The target is an N-acetyltransferase domain-containing protein from Gammaproteobacteria.

Target sequence: MNETTNQNTQKANYTLSPYEGVMSSEMIALFTQTFSDSEGEVEGKTIGSLVGDLLSTTPERELKGFVAKQDNRLIAGVLFTPLRFENGEVGYLLSPMATLTECQGKGVGQALINFGLEHLKQQGIELVFTYGDPNFYSRVGFQPVTEAQFKAPHTLSFPHGWLAQSLVGELTPIQGTSSCVQGLDSPAYW

Starting minibinder: RRRRRRRFRILLLPFYFADGGYSILSFLRWLIRRLRNAIRDPNHGDTRDELRRYVEHLKEFLADYRRRRPDRNADEIDELERELKELEKELDR

The two are predicted to dock like this:
Amino acid sequence: MNETTNQNTQKANYTLSPYEGVMSSEMIALFTQTFSDSEGEVEGKTIGSLVGDLLSTTPERELKGFVAKQDNRLIAGVLFTPLRFENGEVGYLLSPMATLTECQGKGVGQALINFGLEHLKQQGIELVFTYGDPNFYSRVGFQPVTEAQFKAPHTLSFPHGWLAQSLVGELTPIQGTSSCVQGLDSPAYW
Amino acid sequence: RRRRRRRFRILLLPFYFADGGYSILSFLRWLIRRLRNAIRDPNHGDTRDELRRYVEHLKEFLADYRRRRPDRNADEIDELERELKELEKELDR
């Protein structure tokens, strides 16, 4: 269970940057291939289609994407999109996230998420959510929250995966309902 | 009271993370462990009926997951199904 610091220094030859629209085909291909490797071709095609929908239907000013590149190819990608609360507060939702299969286990995904979180903070974003595995996301600052503290856009199938963090201080509950972007706005995703 | 498939969110891929050692099956394993701890904690707030319904929810999710991936991860899925059956037995005592 002990990972050494040498693991992180061994793969230092990648760069982190904001996503740009010209990368859309590469981004879709990254998610399709990575999830095909882990979950099979059907699931890979499904998430690739979702990424395509997110990239094409989310207004550019609302989409916050980040990528890792190595040797001129994408090796990891992450998308953040708005989560809007009834009272006017806007947080951001991290989903989806992928590190290319042969590049996994080397801290790339954690570095990419932290890079994205710092950029969101610099842009004045204060609150970030994700719906995923607490064992991983706790490593990048997320903690469990309840639907009573922050309503999800739809009833959650796995409430224990509802996670959040404040980029500026402590988490303070928000009253009222929330909504997500069109590409995620189906009860089947939640 | 109706079938879970009307509201079952089997395709939660947007919230899935793909980085080594973490998968949908690893998340399910974590959930099963959490549920086991709740069943064995005499001071746990959930009733046995609530815990039983959650075990059934996980069984239905895992069955749909297997259906989507014929022959992939069969040994791991079998193990998780066995663990859920053991939890059902524990709840029925």

All structures here are computed, and every statement about binding is a prediction drawn from a modeled interface rather than a measurement.

## Mutant 1: position 30

W30->Q has a strongly unfavorable predicted effect on binding. In the binder's first helix, W30 packs against target P134, N135 and H160. With glutamine, no reliable pose emerges, suggesting that this patch needs the broad indole surface.

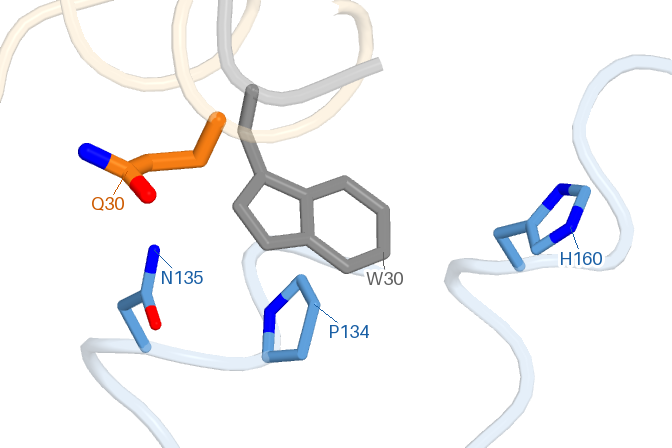
W30->Q beside target P134, N135 and H160, with the old side chain gray, the new one orange and target residues blue. Only one of the repeated predictions is pictured each time, with dashes for its possible hydrogen bonds; the description keeps to bonds found in a majority of the models.

## Mutant 2: positions 27, 69 and 72

Under F27->H, R69->M and R72->E, predicted binding is far worse. The binder's helical F27 rests on target D133, P134 and F158. Its loop arginines both meet target E39, and R69 forms salt bridges with target E39 and E43. The mutant cannot be placed confidently. A more polar ring or charge repulsion could be responsible.

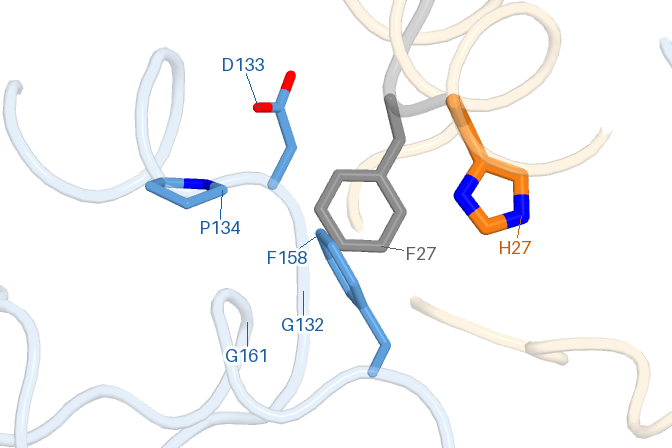
F27->H with target D133, P134 and F158.

## Mutant 3: position 14

With P14->K, the binder is predicted to be looser than the parent sequence. The loop proline only grazes the target. Lysine packs on target Y189 and hydrogen-bonds to its backbone, but binder L12 loses target F158. Proline may matter mainly for loop shape.

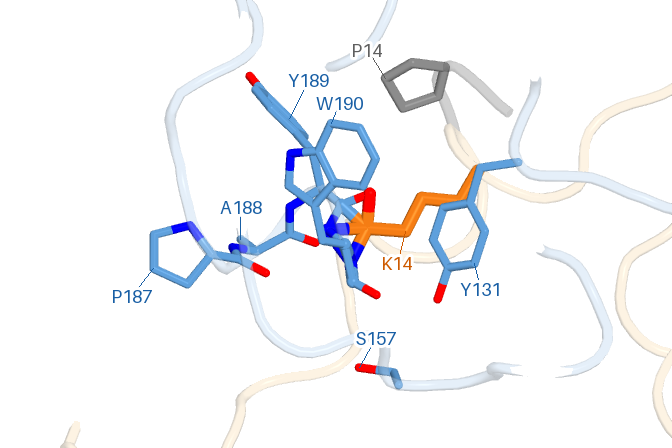
P14->K near target Y189 and W190, with the old binder laid onto the new pose.

## Mutant 4: position 57

For H57->N, the computed effect on binding is favorable. In the binder's second helix, asparagine keeps histidine's packing and backbone hydrogen bond with target S157 and adds packing on target F158. The smaller amide may fit more closely. This mutant becomes the parent sequence.

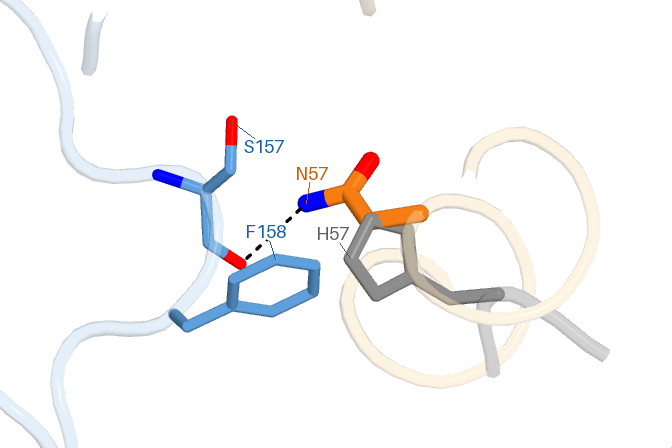
H57->N with target S157 and F158.

## Mutant 5: positions 12, 19 and 22

L12->Y, D19->L and Y22->W have a strongly unfavorable predicted effect. In the parent sequence's loop, L12 packs on target F158 and Y189, D19 brushes target T99 and Q104, and Y22 packs on target N135 and F136 and hydrogen-bonds to target R139. No convincing pose survives. Added bulk may crowd the loop, but no single edit can be blamed.

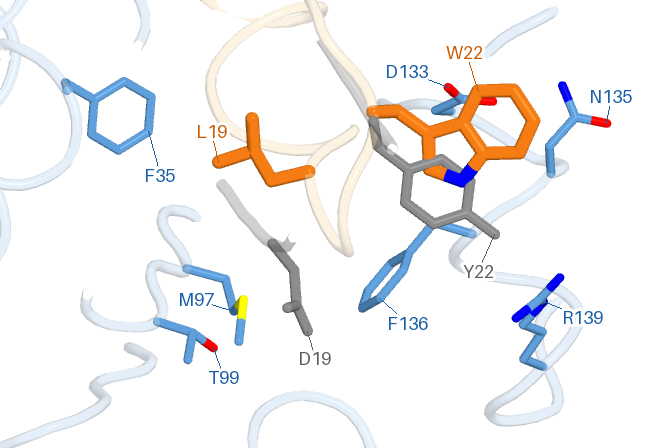
D19->L and Y22->W near target T99, F136 and R139, with the mutant laid onto the earlier pose.

## Mutant 6: position 17

Under F17->S, predicted binding is essentially unaffected. The binder's loop phenylalanine packs on target M97, F136 and Y137, while serine keeps only F136. The ring appears dispensable despite its contacts. The parent sequence stays.

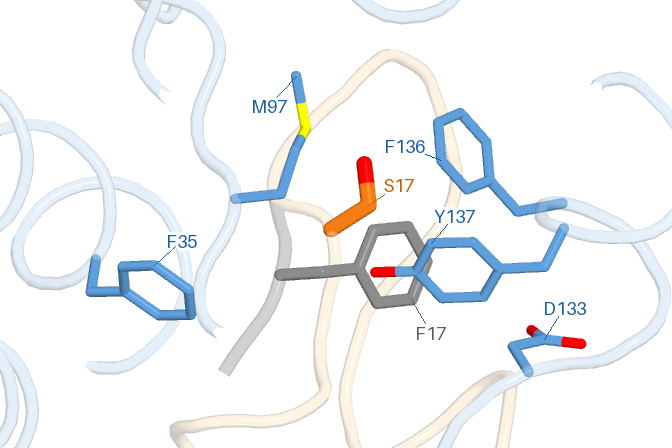
F17->S with target M97, F136 and Y137.

## Mutant 7: positions 12, 13 and 46

With L12->R, L13->A and D46->N, the binder is expected to be much looser. Binder L12 packs on target F158 and Y189, and binder L13 on target Y189 and W190. Arginine finds no lasting contact, and alanine merely skims target Y131. The binder's loop residue 46 contributes little in either form, so losing both leucines from this aromatic patch is the likeliest cause.

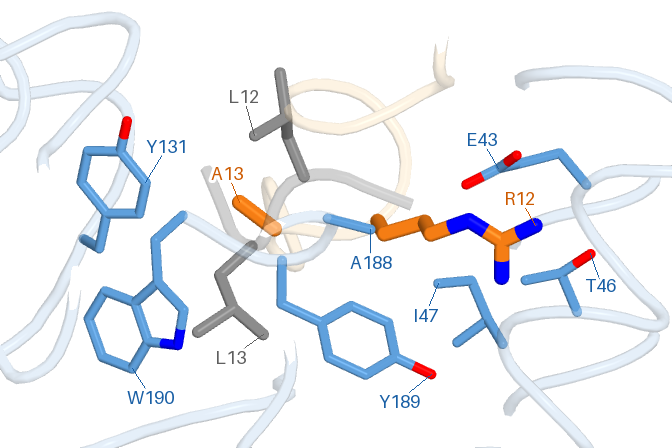
L12->R and L13->A near target Y131, Y189 and W190.

## Mutant 8: positions 12, 31 and 54

For L12->Q, L31->V and Y54->L, the computed effect is roughly nil. Binder Q12 keeps target Y189, but positions 12 and 31 both release target F158. Binder L54, in the second helix, trades target P159 for F158, which binder F27 also reaches. These replacements may compensate. The parent sequence stays.

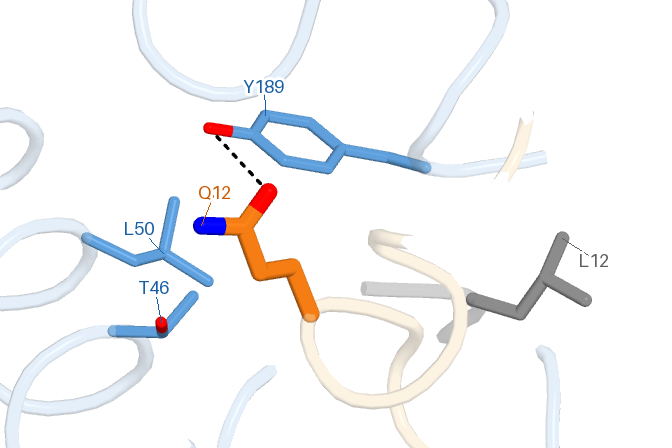
L12->Q near target Y189, with the old binder laid onto the new pose.

## Mutant 9: positions 15 and 23

F15->M and S23->Y have a strongly unfavorable predicted effect. Neither binder loop residue engages the target much beforehand. Methionine grazes target M97 and tyrosine packs on target D133, but the pose shifts and binder G20 loses its backbone hydrogen bond to target Q104. The new contacts seem to come at the cost of the loop's seating.

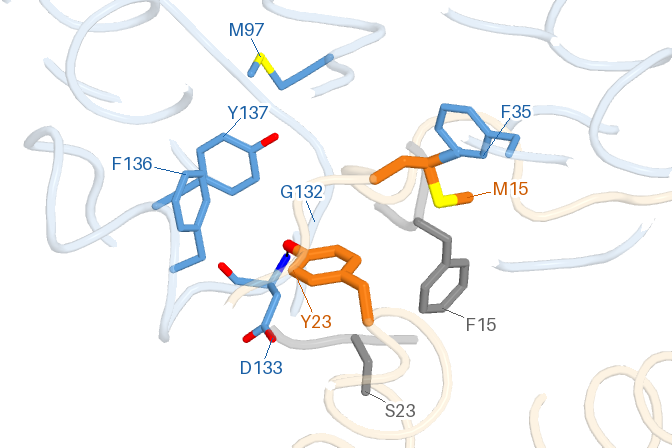
F15->M and S23->Y near target M97 and D133, with the old binder laid onto the new pose.

## Mutant 10: positions 11, 16 and 38

Under L11->F, Y16->F and A38->D, predicted binding is better. In the binder's loop, residue 11 moves from target Y189 to E43 and I47. Residue 16 keeps its backbone hydrogen bond to target M97 but leaves target F35 for I47, L50, P96 and Y189, a largely nonpolar site that plausibly suits a ring without a hydroxyl. Binder D38, in the first helix, just reaches target H160. All three edits enter the parent sequence, their individual contributions unresolved.

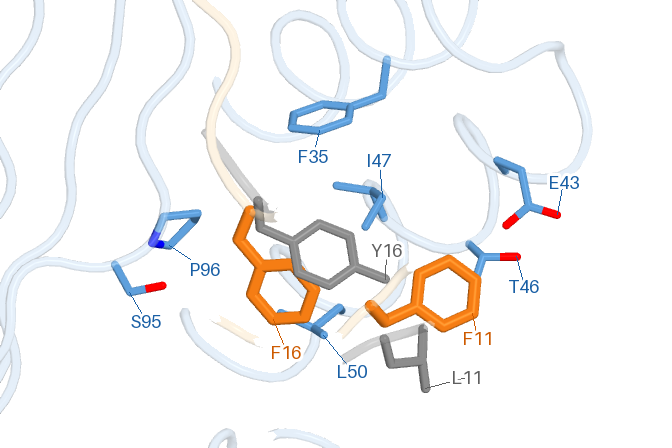
L11->F and Y16->F with target I47, L50 and P96.

## Mutant 11: positions 54 and 69

With Y54->Q and R69->Q, the binder is predicted to be on par with the parent sequence. Binder Q54 still packs on target P159. Binder Q69 keeps the hydrogen bond to target E39's backbone but loses the salt bridge, which therefore looks unnecessary. Neither edit is kept.

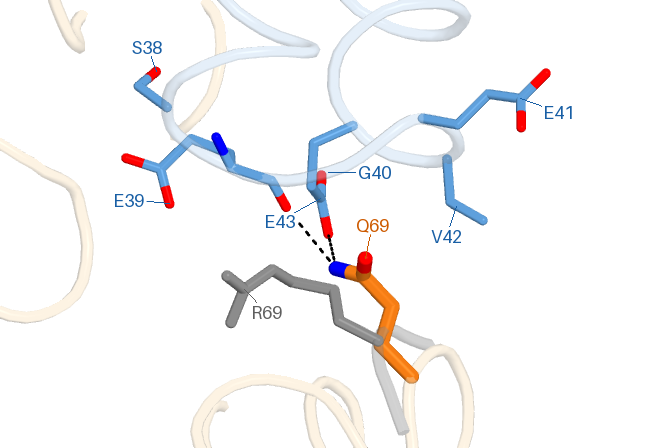
R69->Q with target E39 and E43.

## Mutant 12: positions 17 and 69

For F17->V and R69->P, the computed effect is favorable. Both binder positions give up contacts: valine only brushes target M97 and Y137, and proline only brushes target E39 and its neighbors. Meanwhile binder R9 gains a salt bridge with target E43, and binder A18 packs on target T34. The loops may settle better, though the local contacts do not explain the gain. Both edits are carried forward.

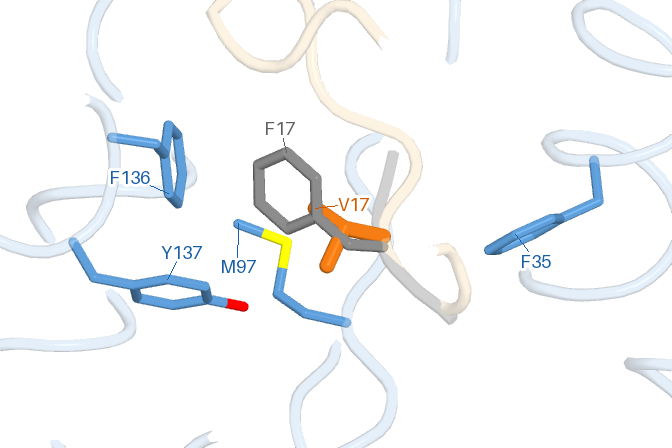
F17->V with target M97, F136 and Y137.

## Mutant 13: position 13

L13->M has a neutral predicted effect. Methionine keeps the binder loop's packing on target Y131, Y189 and W190 and its backbone hydrogen bond to Y189, and also reaches target L93, S95 and L184. Leucine apparently fills this site well enough, and it stays.

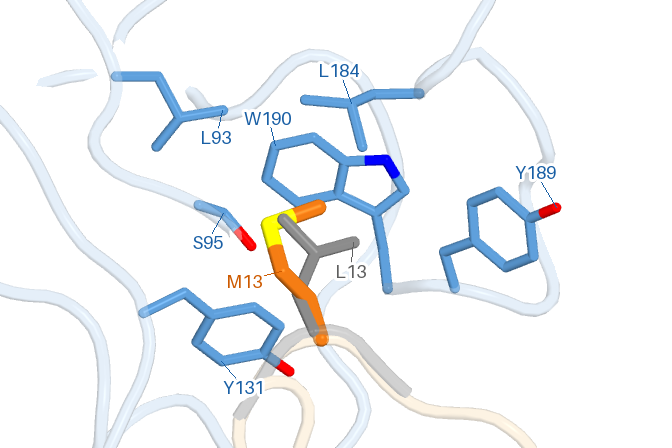
L13->M with target L93, Y131, L184, Y189 and W190.

## Mutant 14: positions 16 and 18

Under F16->Y and A18->F, predicted binding is worse. The pose shifts, and binder Y16 leaves the site around target I47 and L50 for target F35 and E39. Binder F18 packs on target F35 and S38. Backbone hydrogen bonds are lost, from both positions to target M97 and from position 18 to target T99. The hydroxyl, the bulk or both may displace the loop.

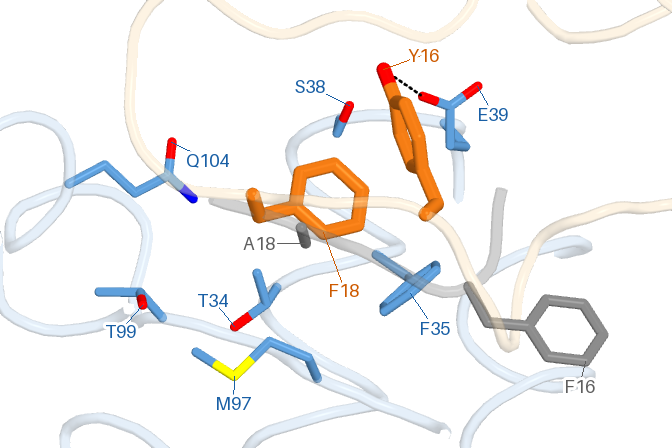
F16->Y and A18->F with target F35, E39, M97 and T99.

## Mutant 15: position 54

With Y54->D, the binder is predicted to be looser. Tyrosine packs on target P159, whereas aspartate makes no steady contact, and binder N57 loses its packing on target S157 and F158. Leucine and glutamine were tolerated here alongside other edits, so aspartate's shortness or charge is the probable problem.

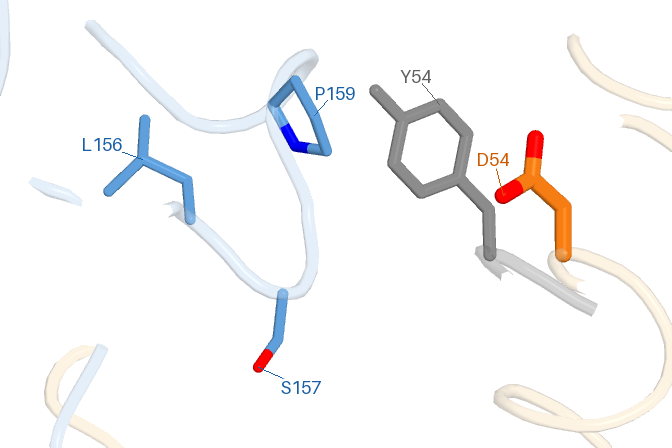
Y54->D with target L156, S157 and P159.

## The resulting design

The best design is mutant 12, carrying L11->F, Y16->F, F17->V, A38->D, H57->N and R69->P. Its interface is modeled with confidence, and its predicted binding is far better than the starting design's.

Final sequence: RRRRRRRFRIFLLPFFVADGGYSILSFLRWLIRRLRNDIRDPNHGDTRDELRRYVENLKEFLADYRRRPPDRNADEIDELERELKELEKELDR

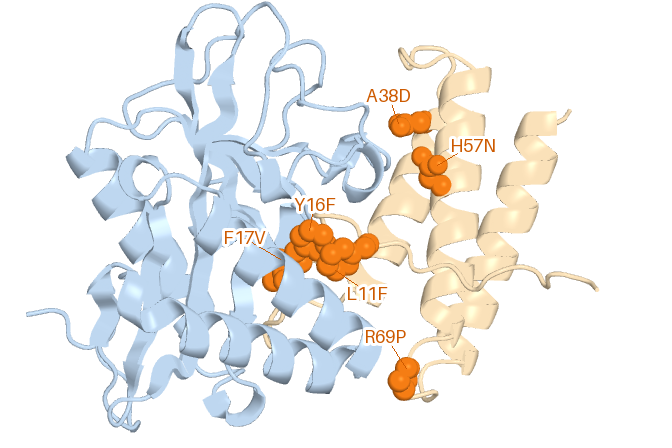
The whole final complex, with the target pale blue, the binder pale orange and side chains that differ from the start as orange spheres.

## What the target wants

The predictions favor a binder loop combining nonpolar packing with backbone hydrogen bonds. Binder F11 and F16 cover target I47, L50 and Y189, while leucine or methionine at binder position 13 meets target Y131 and W190. Binder P14 appears to hold the loop's shape, and small A18 bonds through its backbone to target M97 and T99. Binder position 17 needs no ring.

On the binder's helices, they favor aromatic F27 and W30 against target P134, asparagine at 57 beside target S157 and F158, and an uncharged residue at 54 long enough to reach target P159 or F158. Binder R9 and R68 pair with the acidic patch at target E39 and E43, where binder R69 is dispensable.

They disfavor glutamine at binder position 30, lysine at 14 and aspartate at 54. On the weaker evidence of combined edits, they also disfavor removing both leucines at binder positions 12 and 13, and adding bulk at 18, 19, 22 or 23.